Engineer: The site centres on an arginine, set between a serine and a glutamate in a loop near the N terminus of large ribosomal subunit protein eL31, from TACK group archaea.

The target is: MKDKGKEKSREVELTIPLKIARRKKPSWKRSEKAVKFLREFVMKNFKGYEVKIAPEVSNYIWSRGNENPPRKIKVTVIPDEEDKTALVKLPESD

The starting antibody Fv is: VH: EVQLQQSGAELVKPGASVKLSCTASGFDIAYPFMHWVKQRPEQGLEWIGRIWAKVGFTKYDPKFQGKATITADTSSNTAYLQLSSLTSEDTAVYYCARGDHFSYWGQGTTLTVSS VL: DIVLTQSQKFMSTSVGDRVSVTCKASQNIGKYLAWYQQKPGQSPKALIYSASKRHSGVPDRFTGSGSGTDFTLTISNVQSEDLAEYFCQQSYSSPDTFGGGTKLEIK

Backbone model:
Amino acid sequence: MKDKGKEKSREVELTIPLKIARRKKPSWKRSEKAVKFLREFVMKNFKGYEVKIAPEVSNYIWSRGNENPPRKIKVTVIPDEEDKTALVKLPESD
Amino acid sequence: EVQLQQSGAELVKPGASVKLSCTASGFDIAYPFMHWVKQRPEQGLEWIGRIWAKVGFTKYDPKFQGKATITADTSSNTAYLQLSSLTSEDTAVYYCARGDHFSYWGQGTTLTVSS
Amino acid sequence: DIVLTQSQKFMSTSVGDRVSVTCKASQNIGKYLAWYQQKPGQSPKALIYSASKRHSGVPDRFTGSGSGTDFTLTISNVQSEDLAEYFCQQSYSSPDTFGGGTKLEIK
Repeated sequence: MKDKGKEKSREVELTIPLKIARRKKPSWKRSEKAVKFLREFVMKNFKGYEVKIAPEVSNYIWSRGNENPPRKIKVTVIPDEEDKTALVKLPESD
Repeated sequence: EVQLQQSGAELVKPGASVKLSCTASGFDIAYPFMHWVKQRPEQGLEWIGRIWAKVGFTKYDPKFQGKATITADTSSNTAYLQLSSLTSEDTAVYYCARGDHFSYWGQGTTLTVSS
Repeated sequence: DIVLTQSQKFMSTSVGDRVSVTCKASQNIGKYLAWYQQKPGQSPKALIYSASKRHSGVPDRFTGSGSGTDFTLTISNVQSEDLAEYFCQQSYSSPDTFGGGTKLEIK
């Protein structure tokens, strides 16, 4: 996991590998497992924060059906210390 | 109760380095960001950079690249700002601040660079 | 870098008055604007985030408004303890930048 250097001061961009979920059985649950893995990954790195995954992220992971999640996903994570939440969204284009 | 306690005032000579500290209580600095801000009376407030202490990721204002180094020790719940090759332009009050809305600020550390 | 301009460097007012501190951004920053209060000899204190949302413990007489490039901090029913300098700050684009400040004096 590396700092991308171009994110705003209050957020981070992360590239998260999802290939473990692609190997999980049964195959029809791969996209579901990928979302679960993503949530757990963010929870581990933002301990004490409630992870909120934006619908666009789930839609992207499911975009090729329940069996073909992407091998990795680039996301922006935005913590909010007042709410104790960590919002996970897709990075803004350019 | 959330508090950020900064180290005491420093009087140093030009060319030296200094390491300022900011110790947190009431929260874990590993998650998510600690920021450093410089204040001079007539130049106002300048954001120096921030650290995500859990993994050691930093981001700096390009103006401070090479001047400032932000580190943290999560076991002591302490963030650090190191300033190198000090000049009179580094004379300022330095604040640490927490998080995405800067809800908590340390009391400030006065650094005076004088020959 | 995004420049924040606080055109009024000094303002004088009296207890009970209503005063507005302005902040203009060099580009559209949406609602990514915060306001801070700094009393003499003290560190900054957060007042407003996201242009209009008050931090916990901040009196109702402090209100923030605006979006895009033009923002205002309004202090209603000014109190003697409001003697301070007020700064805006943007978090839309790195690096974070601050306005030059507005010093509020109470007559």

Analyst: That is Arg10. Target residues go unprefixed, while H: and L: mark the antibody's heavy and light chains, each numbered sequentially. Every structure and outcome here is computed, with no experimental check.

Engineer: Does H:p.Arg50Lys make the binder attach better?

Analyst: No, it is predicted to attach less well. H:Arg50 in CDR-H2 forms a salt bridge with Glu7 and a hydrogen bond to the Ser9 backbone. Lysine yields no reliable pose, so keeping the charge seems insufficient.

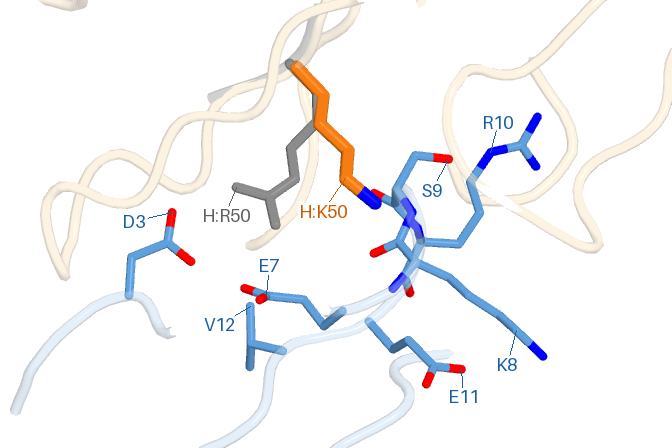
H:p.Arg50Lys on the earlier pose near Glu7 and Ser9, with the old side chain gray, the new orange and target residues blue. Dashes in these pictures mark polar contacts in a single prediction; only those that persist from model to model count as bonds in the text.

Engineer: What is the impact of H:p.Phe33Ile?

Analyst: Negative, by prediction. H:Phe33 in CDR-H1 rests against Arg10, Glu11, Val12 and Pro79. Isoleucine leaves the placement uncertain, perhaps because it lacks the ring's broad face.

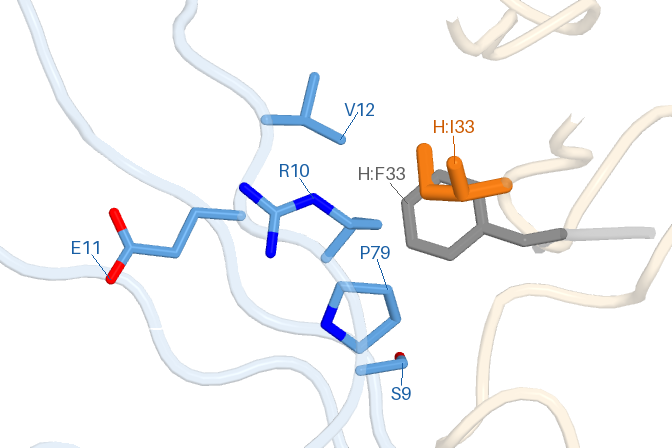
H:p.Phe33Ile beside Arg10, Glu11, Val12 and Pro79.

Engineer: Does the L:p.Tyr92Ile candidate retain less affinity?

Analyst: No, predicted affinity is about the same. Either side chain at this CDR-L3 position only grazes Lys8. L:Gln89 and L:Ser91 lose their contacts with Arg10, at little apparent cost.

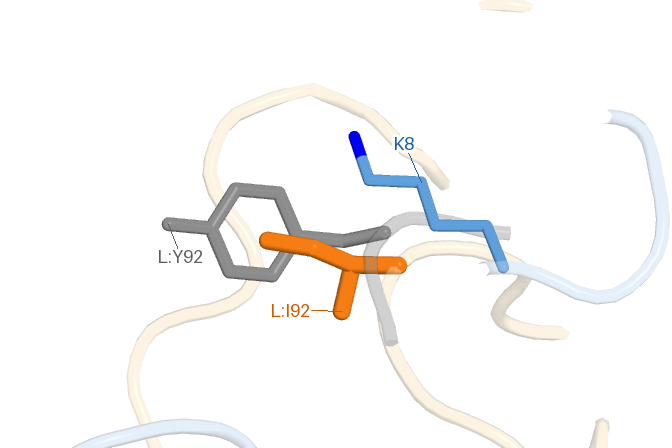
L:p.Tyr92Ile beside Lys8.

Engineer: Is H:p.Phe33Thr with L:p.Asp96Leu worse at binding?

Analyst: Yes, it is predicted to be worse, with no dependable pose. The ring goes, along with the carboxylate of L:Asp96, which hydrogen-bonds to Ser9 and pairs with Arg10. Either loss could be responsible.

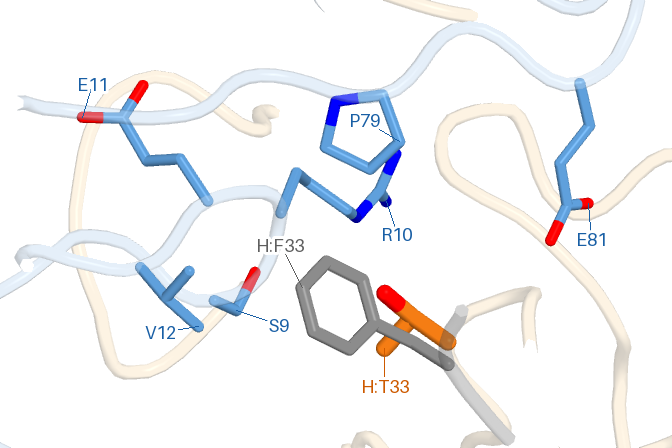
H:p.Phe33Thr on the earlier pose, near Arg10, Val12 and Pro79.

Engineer: Do H:p.Trp52Tyr and H:p.Val55Tyr improve attachment?

Analyst: No, modelled attachment weakens. In CDR-H2, H:Trp52 lies against Met1, Val12, Leu14, Asn45 and Phe46, and H:Val55 against Met1. The tyrosines give no clear placement and may fit this largely nonpolar patch poorly.

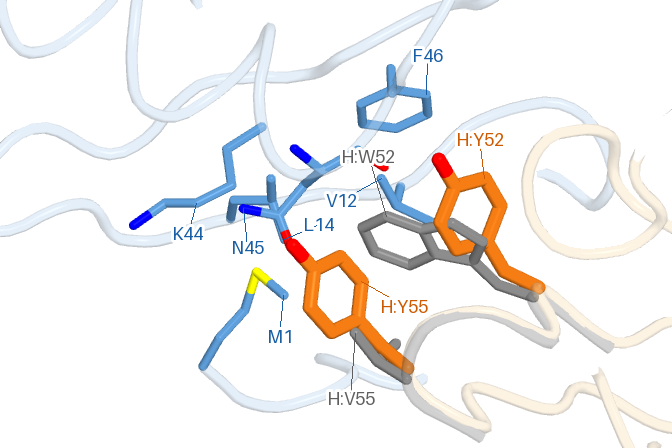
H:p.Trp52Tyr and H:p.Val55Tyr on the earlier pose, near Met1, Val12 and Phe46.

Engineer: How does H:p.Gly99Asp affect binding?

Analyst: Negatively, the prediction says. H:Gly99 in CDR-H3 just brushes Arg10 and Glu81. Aspartate leaves the complex ill defined, possibly because this arrangement has little room for a side chain there.

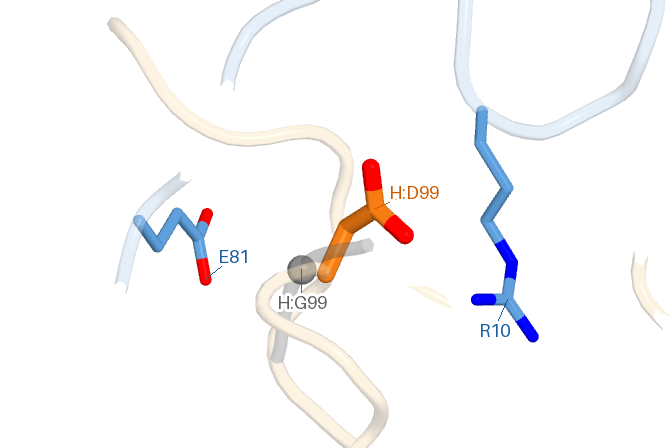
H:p.Gly99Asp on the earlier pose, near Arg10 and Glu81.

Engineer: Does H:p.Phe33Lys lower affinity?

Analyst: Yes, expected affinity falls, and no trustworthy pose emerges. A flexible, charged chain probably cannot replace the ring against Val12 and Pro79, especially beside positive Arg10.

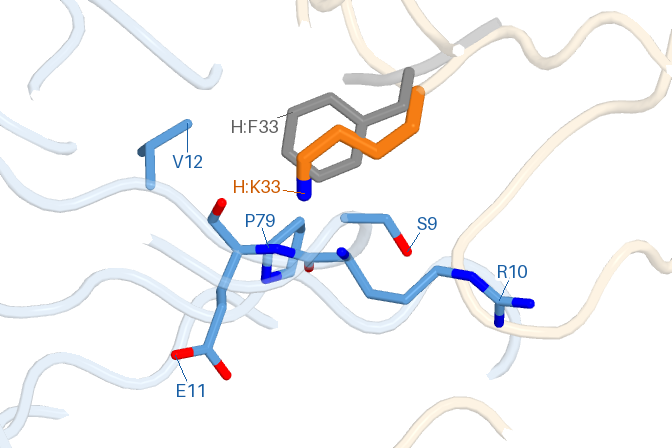
H:p.Phe33Lys on the earlier pose, near Arg10, Val12 and Pro79.

Engineer: Is H:p.Phe33Val a worse binder?

Analyst: Yes, it is modelled as worse, with an uncertain placement. Valine is nonpolar but presumably too small to span the surface from Arg10 to Pro79.

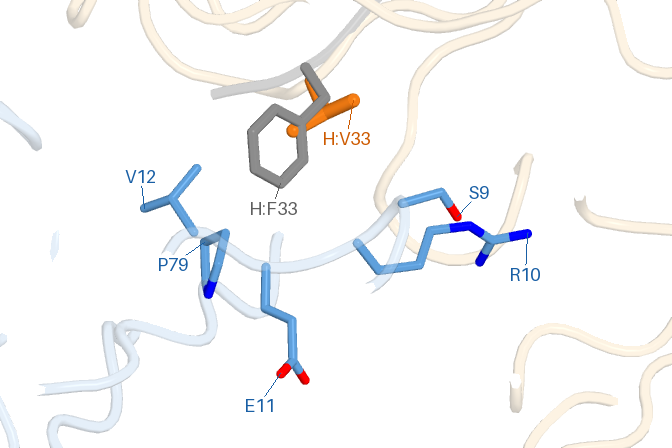
H:p.Phe33Val on the earlier pose, near Arg10, Val12 and Pro79.

Engineer: With H:p.Lys54Arg and L:p.Tyr92Ser, does it attach better?

Analyst: Yes, it is predicted to, and this becomes the working design. H:Lys54 only skims Lys44 and Asn45, whereas arginine settles against Asn45. Serine grazes Lys8 as tyrosine did. H:His101 and H:Ser103 gain hydrogen bonds to Glu81, while H:Arg98 loses its packing there. Neither change can take sole credit.

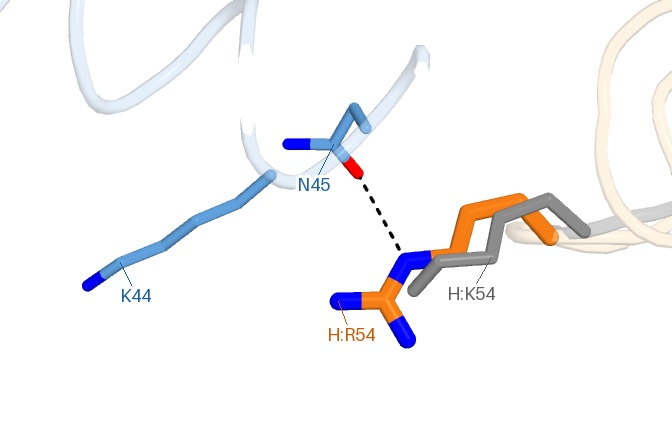
H:p.Lys54Arg beside Lys44 and Asn45.

Engineer: What impact do H:p.Asp100Asn and H:p.Ser103Tyr have?

Analyst: A negligible one on predicted binding, so neither is kept. Asparagine removes a negative charge near Asp80 and Glu81 and still bonds to Arg10 and Glu81. But tyrosine gives up serine's hydrogen bonds to Glu81 and Glu82, and the H:Arg98 salt bridge to Glu81 disappears. Gains and losses may cancel.

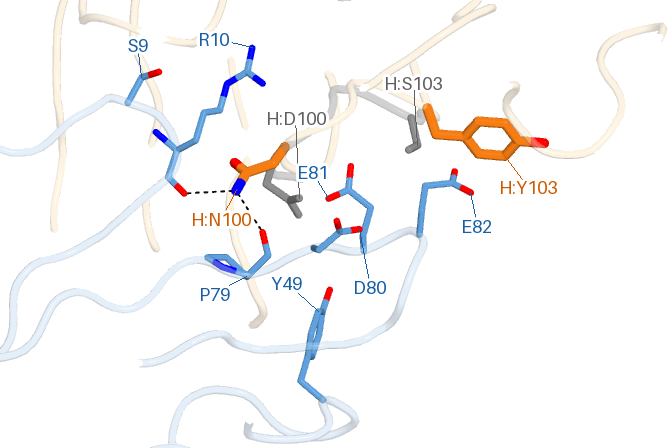
H:p.Asp100Asn and H:p.Ser103Tyr near Arg10, Asp80, Glu81 and Glu82.

Engineer: Does H:p.Arg50Phe with H:p.Gly99Glu retain less affinity?

Analyst: No, computed affinity is similar, and the working design stands. The binder shifts: phenylalanine meets Val12 in place of arginine's bonds to the Ser9 and Glu11 backbone, and glutamate forms a salt bridge with Arg10. H:Val55 reaches Leu14, but H:Pro32 leaves Phe46, Tyr49 and Pro79.

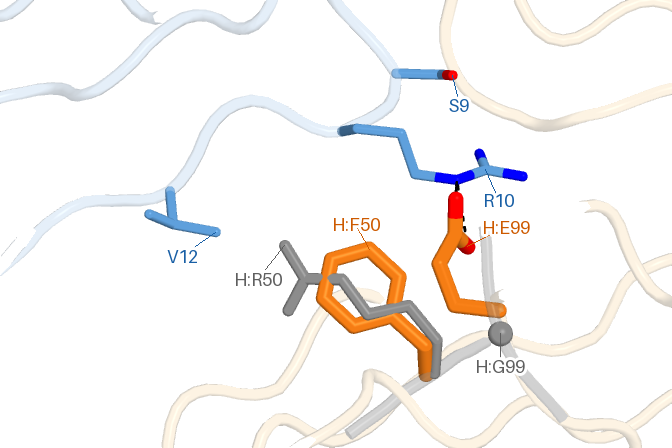
H:p.Arg50Phe and H:p.Gly99Glu near Arg10 and Val12, with the old binder laid onto the new pose.

Engineer: Is H:p.Thr58His with H:p.Lys59Asp worse?

Analyst: Yes, far worse by prediction, without a credible pose. H:Thr58 hardly reaches Asp3, but H:Lys59 hydrogen-bonds to the Gly5 and Glu7 backbone. Aspartate cannot donate those bonds and might repel Glu7, though histidine may contribute too.

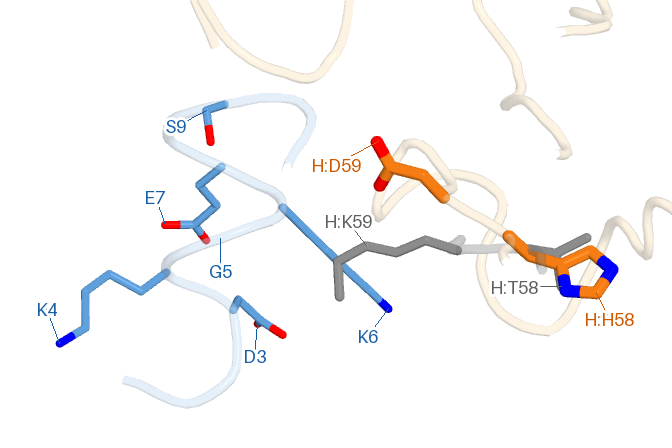
H:p.Thr58His and H:p.Lys59Asp near Asp3, Gly5 and Glu7.

Engineer: Do H:p.Thr58Gly and H:p.Gly99Asn strengthen attachment?

Analyst: No, predicted attachment is weaker. Glycine loses the faint Asp3 contact, and asparagine merely brushes Arg10 and Glu81. Hydrogen bonds from H:Lys59 to Gly5 and from H:His101 to Glu81 vanish, suggesting both loops are disturbed.

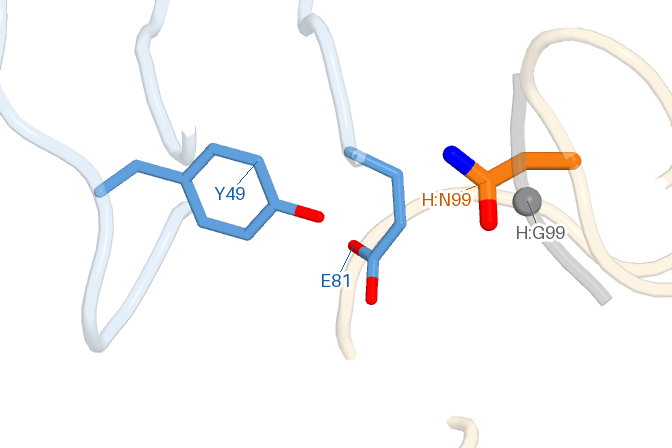
H:p.Gly99Asn near Tyr49 and Glu81.

Engineer: How would you describe the impact of H:p.Phe33Tyr?

Analyst: Strongly negative in the prediction, with no settled pose. Tyrosine adds only a hydroxyl, so the space among Arg10, Glu11, Val12 and Pro79 may not accept extra length or polarity.

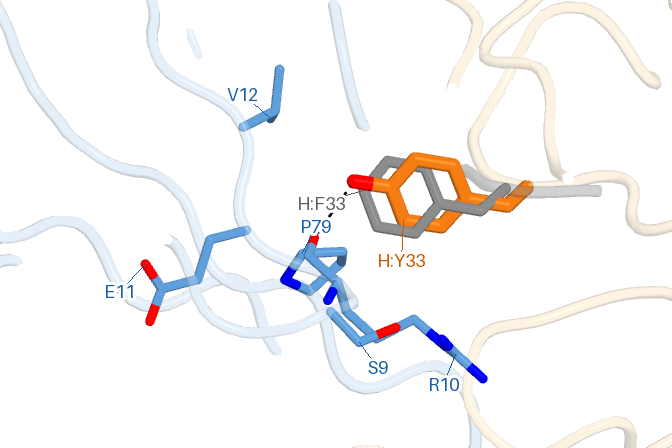
H:p.Phe33Tyr beside Arg10, Glu11, Val12 and Pro79.

Engineer: Does H:p.Arg50Thr cost affinity?

Analyst: No, predicted affinity is far higher, making this the working design. Arginine's bonds to the Ser9 and Glu11 backbone go, and threonine makes no lasting contact. The binder shifts, so H:Trp52 takes over Tyr49 and Pro79 from H:Pro32 and bonds to the Asn45 backbone. A short side chain plausibly allows a better seating than the long arginine does.

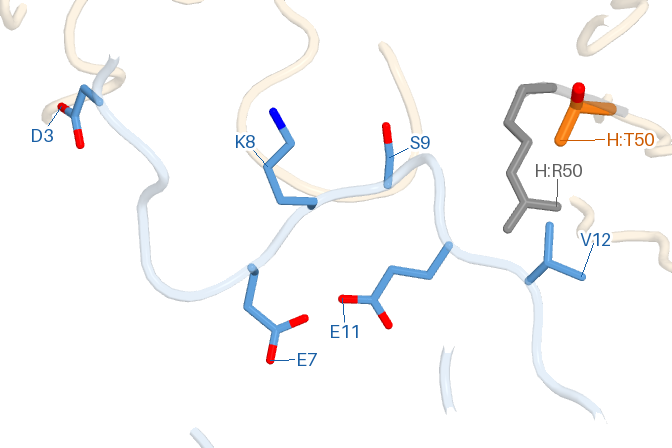
H:p.Arg50Thr near Glu7, Ser9, Glu11 and Val12.

Engineer: Is H:p.Pro32Ile with H:p.Phe57Glu worse at binding?

Analyst: No, it is predicted to be better, and both changes stay. Isoleucine brushes Glu81 where proline had no stable contact. Glutamate keeps only Val12 of phenylalanine's contacts with Glu11, Val12 and Glu13, which hardly explains a gain. The benefit may be indirect: H:Lys59 now pairs with Glu7, H:Trp47 meets Ser9 and H:Val55 meets Val12.

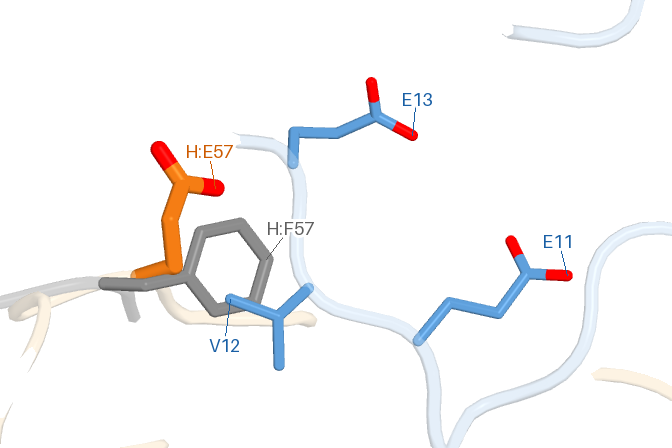
H:p.Phe57Glu beside Glu11, Val12 and Glu13.

Engineer: Which design comes out best overall?

Analyst: That one, carrying H:p.Pro32Ile, H:p.Arg50Thr, H:p.Lys54Arg, H:p.Phe57Glu and L:p.Tyr92Ser. Its interface is modelled with confidence, and its predicted binding is far better than at the start.

Its sequence is: VH: EVQLQQSGAELVKPGASVKLSCTASGFDIAYIFMHWVKQRPEQGLEWIGTIWARVGETKYDPKFQGKATITADTSSNTAYLQLSSLTSEDTAVYYCARGDHFSYWGQGTTLTVSS VL: DIVLTQSQKFMSTSVGDRVSVTCKASQNIGKYLAWYQQKPGQSPKALIYSASKRHSGVPDRFTGSGSGTDFTLTISNVQSEDLAEYFCQQSSSSPDTFGGGTKLEIK

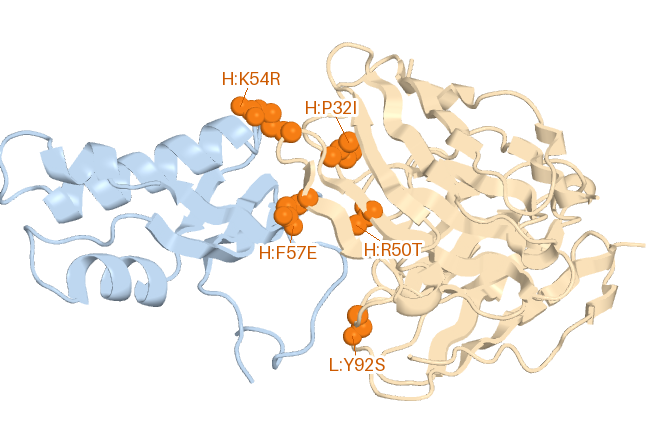
The final complex, with the target pale blue, the binder pale orange and side chains differing from the start as orange spheres.

Engineer: What does this target want from a binder?

Analyst: The predictions favor H:Phe33 against Arg10, Val12 and Pro79, with acidic L:Asp96 holding Ser9 and Arg10. They favor large, aromatic H:Trp52 and compact, nonpolar H:Val55 on the Val12 and Phe46 patch, and a short side chain at H:50, as in threonine. Around that core, H:Tyr31 and H:Arg54 meet Asn45, while positive H:Lys59 and L:Lys53 pair with Glu7 and Glu82. Apart from H:Phe33 and H:Thr50, these preferences rest on contacts or paired changes.

They argue against replacing H:Phe33, even with tyrosine, and against lysine at H:50 or aspartate at H:99. Less certainly, they disfavor an acid at H:59, removing the acid at L:96, and tyrosines at H:52 and H:55 together.